# Substitutions in a minibinder against restriction endonuclease subunit S

The target was restriction endonuclease subunit S, possibly just one domain of it. The binder had 74 residues.

Target sequence: MTRWITCRIGDLCTLRRGASPRPINNFISTEGVPWVKIADATESKTRFIEKTKEFIKEEGAKNSVAVTPGTLILSNSATPGLPKIMKINACVHDGWLVFDDFNGITRDFLYYLFLNGSSPKVVLAPVMKVC

Starting binder: MEKIFEIKGGTFRVSIEQDDEGAWFIMKELKRPKSDKNRPGLFIVKPLDKSKVESIDLKALAEELLDAFEKLAQ

The two are predicted to dock like this:
């Protein structure tokens, strides 16, 4: 008797990849839209990203992927497998995966799943009655 | 802080995580019991009341959650 189902993460939420305006050097700025880099994530001592060192010009943001406070992102390059939750509006480059619109799991479950080095595949047990 | 427990022949890593948004009990099965090797390892995230974190018996809660899972899996 099979009491388990296997789900891909994309079945339980919206999964997107970040993007960079090209050529990126024309859009990097000291002000504008916060631009999330791996260093911002590795330097954060909490599960949140509250600031970035770099920004992109607003005209470049149209060719990137925007994230809002509460969005779960996961590094997929350089330092792969590092999840963070955004506290600010920002743009993320193509080394990031972006998760939102959760259905059947919560953001925080997925955050801790990634933090504990687990596979992007999710195996769900039958729904537990929670006290 | 994390702890390792042996429960019903399985090995579990248990910890509590907290921040300004909440608290969570994290339970990961590191090694399944010999009789259950054909299932995926369990991973449980349970929201906690931040005011009660200091009083939680980690092993007792892990045992309770494992018992609840087993009843649902029948």
């Amino acid at each position: 008797m099979t009491r388990w189902i296997t789900c891909r993460i994309g079945d339980l939420c919206t999964l997107r990849r970040g993007a960079s305006p090209r050529p990126i050097n024309n859009f990097i700025s000291t002000e504008g839209v916060p631009w999330v880099k791996i260093a911002d994530a590795t330097e954060s001592k909490t599960r949140f990203i509250e600031k970035t060192k770099e920004f992109i010009k607003e005209e470049g943001a149209k060719n990137s992927v925007a994230v809002t406070p509460g969005t779960l992102i996961l590094s997929n390059s350089a330092t792969p497998g590092l999840p963070k939750i955004m506290k600010i509006n920002a743009c993320v480059h193509d080394g990031w995966l972006v998760f939102d619109d959760f259905n059947g799991i919560t953001r925080d479950f997925l955050y801790y799943l990634f933090l504990n080095g687990s596979s992007p595949k999710v195996v769900l047990a039958p729904v537990m009655k929670v006290c | 802080m994390e702890k390792i427990f042996e429960i019903k022949g399985g090995t579990f890593r248990v910890s509590i995580e907290q921040d300004d948004e909440g608290a969570w009990f994290i339970m990961k099965e590191l090694k399944r019991p010999k009789s259950d090797k054909n299932r995926p390892g369990l991973f449980i995230v349970k929201p906690l009341d931040k005011s009660k974190v200091e009083s939680i018996d980690l092993k007792a809660l892990a045992e309770e959650l494992l018992d609840a899972f087993e009843k649902l899996a029948q």

The target's site combined a helical surface (Arg107, Asp108, Phe109, Tyr112, Leu113, Asn116) with loop residues including Arg3, Trp4, Arg47, Phe48, Glu50 and Lys87.

All structures and binding effects here were computed predictions, not measurements. Each mutant was built on and compared with the template, meaning the best design up to that point. Substitutions always refer to the binder.

## p.Asp19Glu and p.Phe43Trp

This mutant was predicted to bind far less avidly than the template, and no reliable complex emerged. Asp19, on binder strand 2, had formed a salt bridge with target Arg47 and rested against Phe48. Phe43, on strand 4, had nestled among the target's Phe109, Tyr112, Leu113 and Asn116. Both substitutions kept the chemistry but added size, so either could have spoiled a close fit.

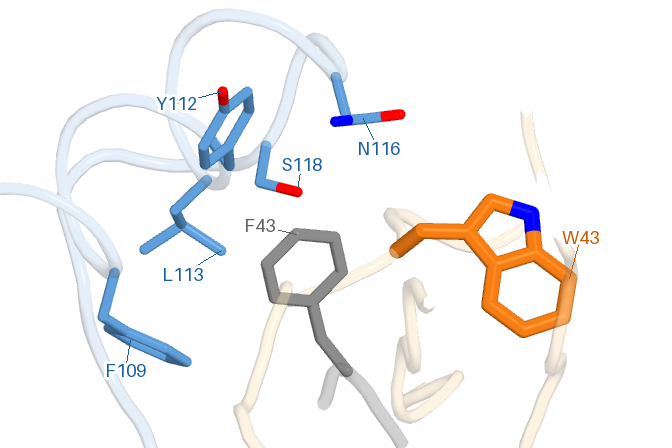
The p.Phe43Trp mutant overlaid on the template's pose near target Phe109, Tyr112, Leu113 and Asn116, with the old side chain gray, the new one orange and target residues blue. The close-ups each come from a single predicted structure, whose polar contacts are dashed; the text counts only contacts that most of the models share.

## p.Arg13Ala, p.Leu42Glu and p.Ala73Ser

Predicted binding was sharply diminished by this combination, leaving the binder's placement uncertain. Alanine could not replace the hydrogen bond from Arg13, on strand 2, to target Asn116. Glutamate put a charge where loop residue Leu42 had grazed target Trp4. Ala73, in helix 2, had bonded to target Arg3 through its backbone, which serine could in principle still do. The culprit was not isolated.

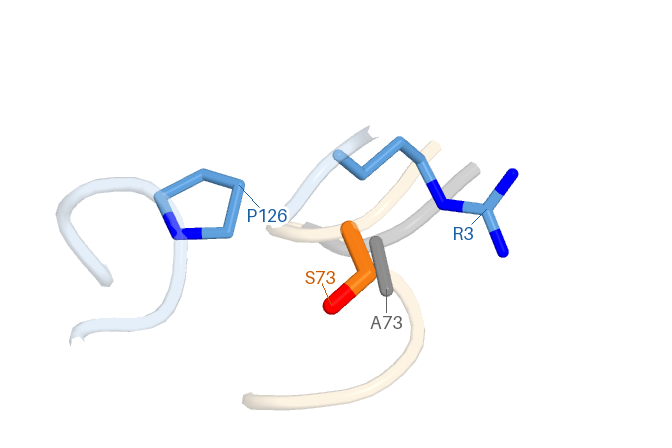
The p.Ala73Ser mutant overlaid on the template's pose beside target Arg3 and Pro126.

## p.Pro40Tyr and p.Leu72Glu

These substitutions were expected to make the binder neither tighter nor looser, and were not kept. Loop residue Pro40 had leaned on target Trp4 and Val123, whereas tyrosine only brushed Thr6. In helix 2, position 72 traded hydrophobic contact with target Met128 for a salt bridge to Arg3. The binder shifted, losing its Asp20 bridge to target Lys87 and its Arg39 contact with Trp4. The new charge pair may have offset those losses.

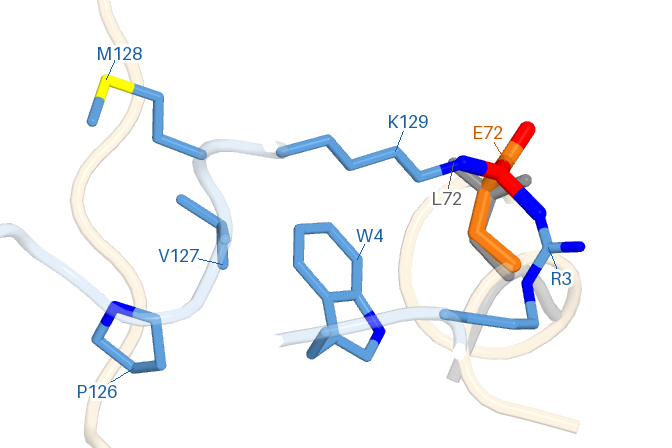
Close-up of p.Leu72Glu with target Arg3, Trp4 and Met128.

## p.Asp19Tyr

The modelled interaction suffered badly with this single substitution, and the binder could not be placed with confidence. Tyrosine removed the negative charge paired with target Arg47 and introduced a bulky ring near Phe48. Either effect could explain the result, suggesting that a small acid suited this spot.

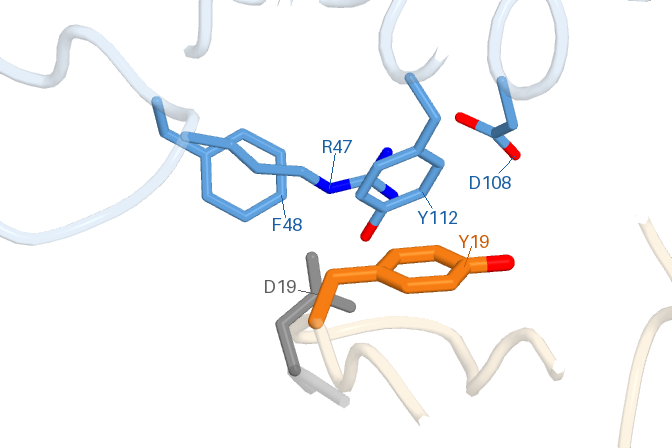
The p.Asp19Tyr mutant overlaid on the template's pose near target Arg47 and Phe48.

## p.Glu17Ile and p.Phe69Met

The modelled interface was far less stable after this pair, with no dependable binding geometry. Glu17, on strand 2, had lain against target Tyr112, and Phe69, in helix 2, against Trp4 and Ala125. Isoleucine removed a polar group near the tyrosine, while methionine replaced a flat ring with a flexible chain. Either might have been costly.

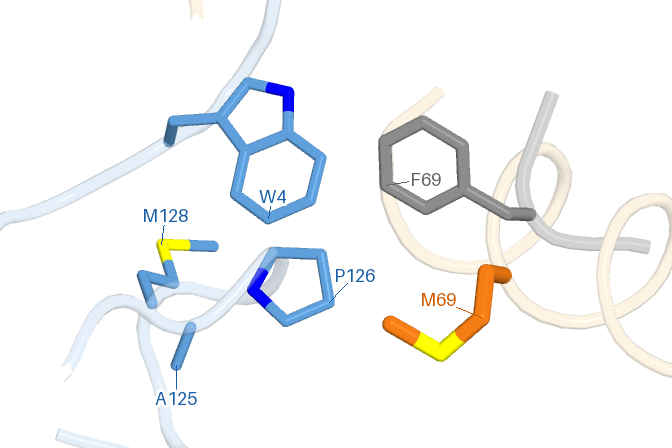
Close-up of p.Phe69Met with target Trp4 and Ala125.

## p.Glu17Asp, p.Leu42Ile and p.Ala73Asn

This mutant's predicted affinity was roughly maintained, and the template stayed. The shorter Asp17 kept its contact with target Tyr112 and added a hydrogen bond to it. Ile42 had no consistent partner, and Asn73 merely skimmed target Trp4, without the backbone bond to Arg3. Binder Asp20 also lost target Lys87, and Pro40 lost Val123, perhaps cancelling any gain.

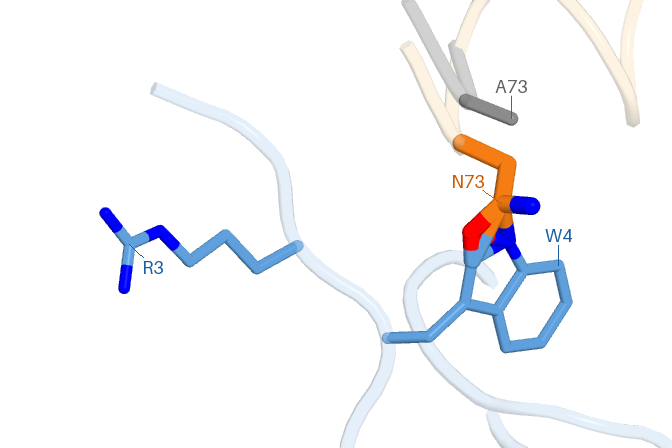
Close-up of p.Ala73Asn with target Arg3 and Trp4.

## p.Glu17Gln and p.Ala68Glu

This mutant was expected to bind about as well as the template and was not adopted. Gln17 still lay against target Tyr112, suggesting that a charge was not essential there. In helix 2, Ala68 had only grazed target Met128, and glutamate found no lasting contact. Binder Pro40 and Leu72 lost target Val123 and Met128, respectively, so those contacts looked dispensable.

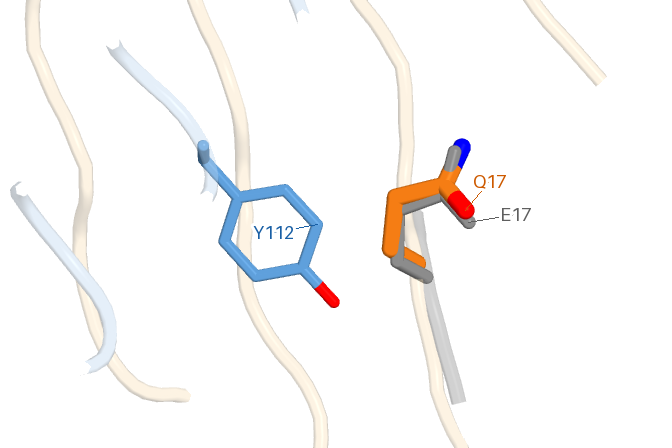
Close-up of p.Glu17Gln with target Tyr112.

## p.Asp19Asn, p.Phe69Ile and p.Leu72Ser

Computed binding was severely diminished, and the complex could not be modelled reliably. Asparagine kept the size of Asp19 but could not form its salt bridge to target Arg47. Isoleucine removed the ring beside target Trp4, and serine removed the hydrophobic chain beside Met128. Since the Met128 contact had already seemed expendable, positions 19 and 69 were the likelier causes.

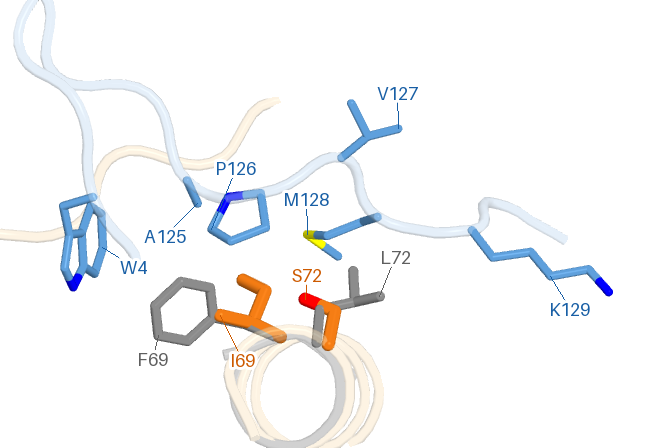
The mutant carrying p.Leu72Ser and p.Phe69Ile overlaid on the template's pose near target Trp4, Ala125 and Met128.

## p.Glu17Asp, p.Asp20Glu and p.Leu42Ile

These substitutions were predicted to make a tighter binder, and this mutant became the template. Asp17 again hydrogen-bonded to target Tyr112. In the loop after strand 2, Glu20 retained the salt bridge to target Lys87, despite approaching the like-charged Glu50. Ile42 brushed target Trp4 as leucine had, while Leu72 lost Met128.

Asp17 and Ile42 had earlier brought no predicted gain alongside Asn73, when the Lys87 bridge broke. Glutamate's longer reach may have helped preserve that bridge, although Glu20 was never tested alone.

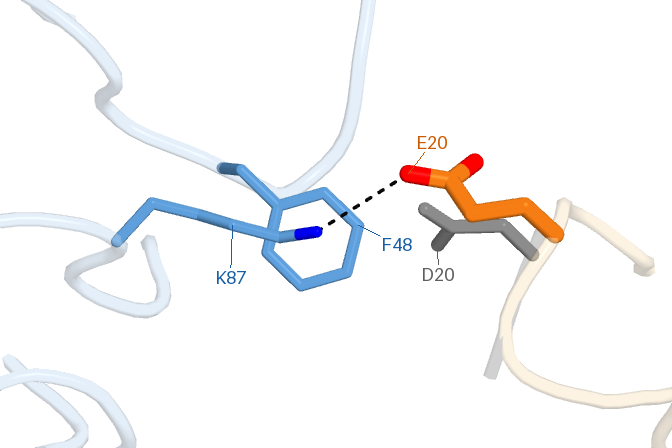
Close-up of p.Asp20Glu with target Phe48 and Lys87.

## p.Glu21Asp and p.Val45Gln

The predicted interaction suffered heavily, and no trustworthy arrangement was found. Loop residue Glu21 had bridged to the target's Arg47, Lys87 and Arg107 while touching Phe48, and aspartate may have been too short for that job. Val45, on strand 4, had sat against target Phe109 and Tyr112, an aromatic surface probably ill suited to polar glutamine. The two effects could not be separated.

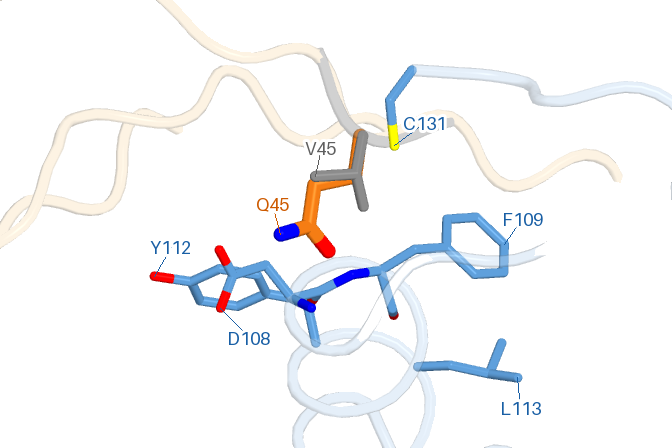
The p.Val45Gln mutant overlaid on the template's pose near target Phe109, Tyr112 and Leu113.

## p.Ala73Asn

The computed interface was about as stable as before, so the template kept its alanine. The binder shifted, and Asn73 rested against target Arg3 in place of the backbone hydrogen bond. That bond apparently mattered little, or the new contact made up for it.

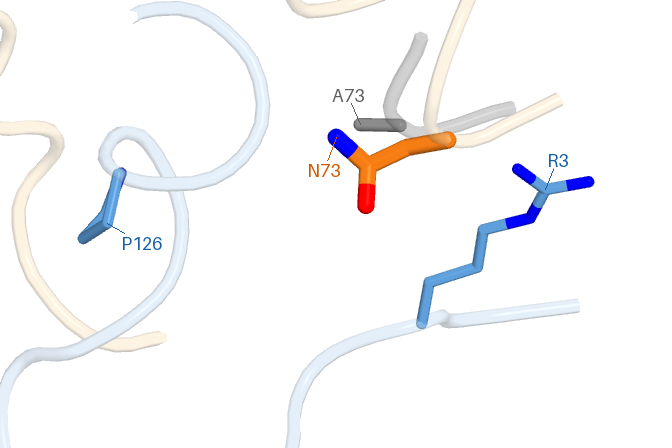
Close-up of p.Ala73Asn with target Arg3 and Pro126.

## p.Asp19Leu, p.Glu20Asp and p.Phe43Tyr

This mutant's predicted affinity decreased steeply, and its position on the target was unresolved. Leucine removed the acid facing target Arg47, and tyrosine added a hydroxyl to the ring sitting among Phe109, Tyr112 and Leu113. Asp20 had already bridged to target Lys87 in the starting design, so that reversion was the least likely cause of so large a drop.

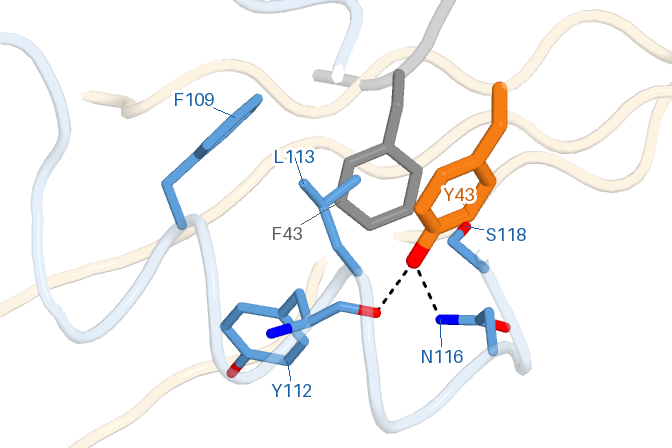
Close-up of p.Phe43Tyr with target Phe109, Tyr112, Leu113 and Asn116.

## p.Trp24Arg and p.Leu72Glu

This mutant was predicted to bind more avidly than the template, which it replaced. On strand 3, Arg24 kept tryptophan's contacts with target Arg47, Asp108 and Tyr112 and added a hydrogen bond to Tyr112. Arginine's long chain and polar tip plausibly suited this mixed surface, despite the positive Arg47 nearby. Leu72 had only skimmed target Pro126, and Glu72 had no regular partner.

Elsewhere, binder Glu20 gained contact with target Phe48, Glu21 approached the like-charged Asp108, and Ala73 lost its bond to Arg3. The contacts pointed toward Arg24, but Glu72 may have contributed too.

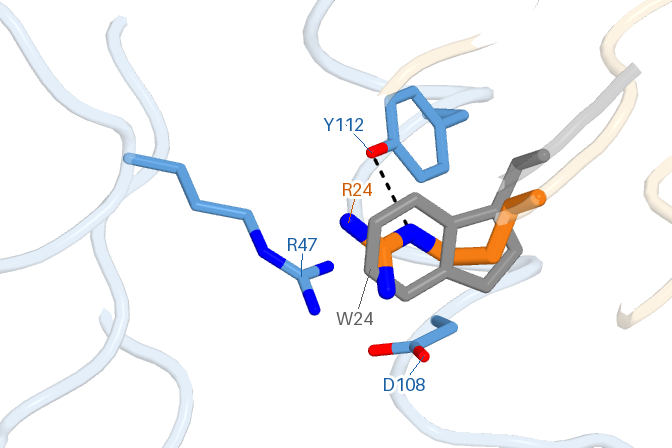
Close-up of p.Trp24Arg with target Arg47, Asp108 and Tyr112.

## p.Glu72Phe

Predicted binding was diminished by this substitution, so Glu72 stayed. Neither side chain touched the target consistently, and the contacts therefore did not explain the decline.

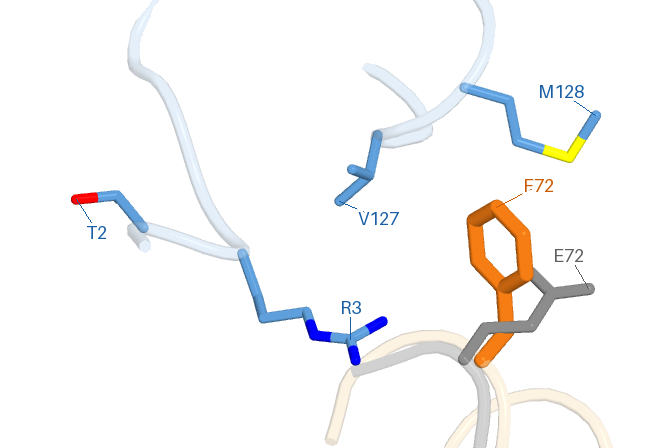
Close-up of p.Glu72Phe with target Arg3, Val127 and Met128.

## p.Lys28Leu, p.Phe43Leu and p.Phe69Ser

This trio was expected to make a much looser binder, with no credible docked structure. Leucine could not reproduce the hydrogen bond from Lys28, on strand 3, to the backbone of target Asn116. The other substitutions removed the binder's rings from the target's Phe109/Tyr112 patch and from Trp4. Any of these losses could have mattered.

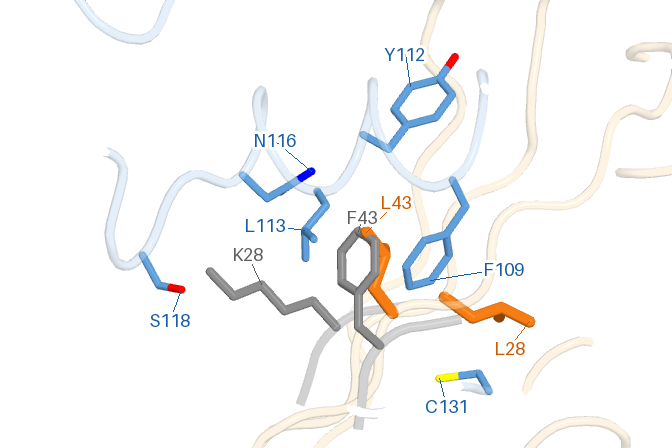
The mutant carrying p.Phe43Leu and p.Lys28Leu overlaid on the template's pose near target Phe109, Tyr112, Leu113 and Asn116.

## p.Arg24Glu

The computed interaction suffered greatly from this charge reversal, and the binding mode became uncertain. Glutamate might have paired with target Arg47, but it also put an acid near Asp108 and offered less surface to Tyr112. Since neutral tryptophan had been tolerated, repulsion or lost bulk seemed a better explanation than a strict need for positive charge.

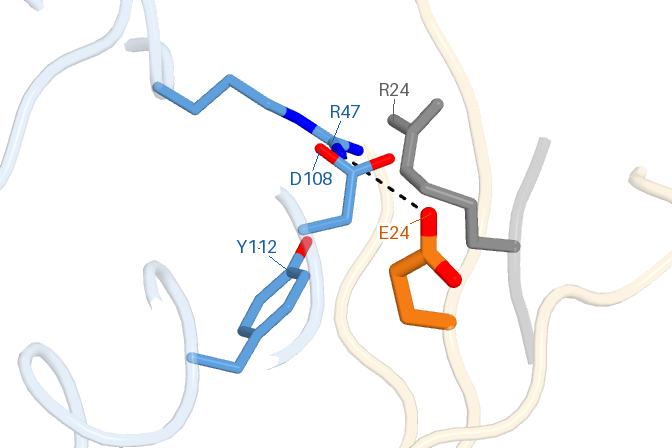
Close-up of p.Arg24Glu with target Arg47, Asp108 and Tyr112.

## p.Phe25Val

The modelled interface was more stable after this substitution, which was kept. Neither residue at this strand 3 position made sustained contact with the target. However, neighboring Arg24 exchanged its packing against target Arg47 and Asp108 for a salt bridge to Asp108, and binder Ala73 came to rest against target Arg3. The smaller, strand-favoring valine may have acted indirectly by adjusting the binder's sheet.

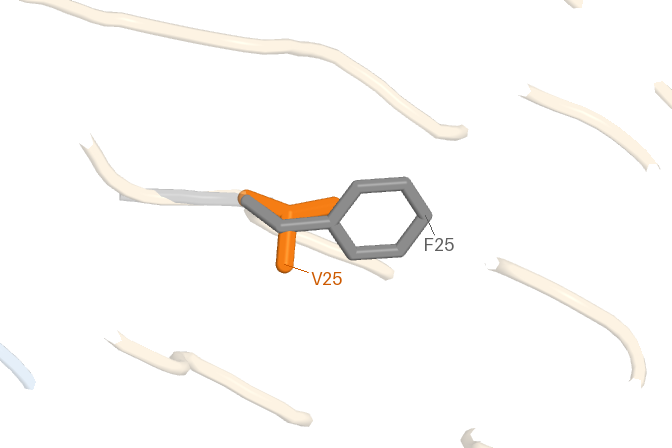
Close-up of p.Phe25Val, with no target residue near enough to be drawn.

## The resulting design and the target's preferences

The best design carried p.Glu17Asp, p.Asp20Glu, p.Trp24Arg, p.Phe25Val, p.Leu42Ile and p.Leu72Glu. It was predicted to bind far better than the starting binder, with a confidently modelled interface.

Final binder: MEKIFEIKGGTFRVSIDQDEEGARVIMKELKRPKSDKNRPGIFIVKPLDKSKVESIDLKALAEELLDAFEKEAQ

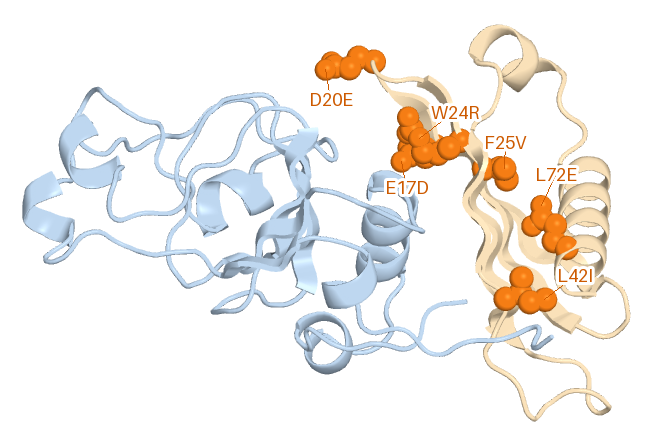
The whole final complex, with the target pale blue, the binder pale orange and side chains differing from the start as orange spheres.

The predictions favored an acidic stretch at binder positions 19 to 21, facing the target's Arg47, Lys87 and Arg107. Every mutant that replaced Asp19 fared far worse, although only tyrosine was tested alone. Glutamate was the preferred choice at 20 and 21, on evidence from combined substitutions.

Around target Tyr112, they favored a hydrogen-bonding Asp17 and a long Arg24 that could also reach Asp108, with valine next door at 25. Hydrophobic Ile26, Phe43 and Val45 covered the target's helical patch, Arg13 and Lys28 bonded to its Asn116, and Arg39, Pro40 and Phe69 lay against its Trp4. Positions 68 and 73 appeared more forgiving.

The clearest things to avoid were tyrosine at 19, glutamate at 24 and, less severely, phenylalanine at 72. Replacing Phe43 or Phe69 also always accompanied a large predicted loss, though never in isolation, so keeping both rings was the safer choice.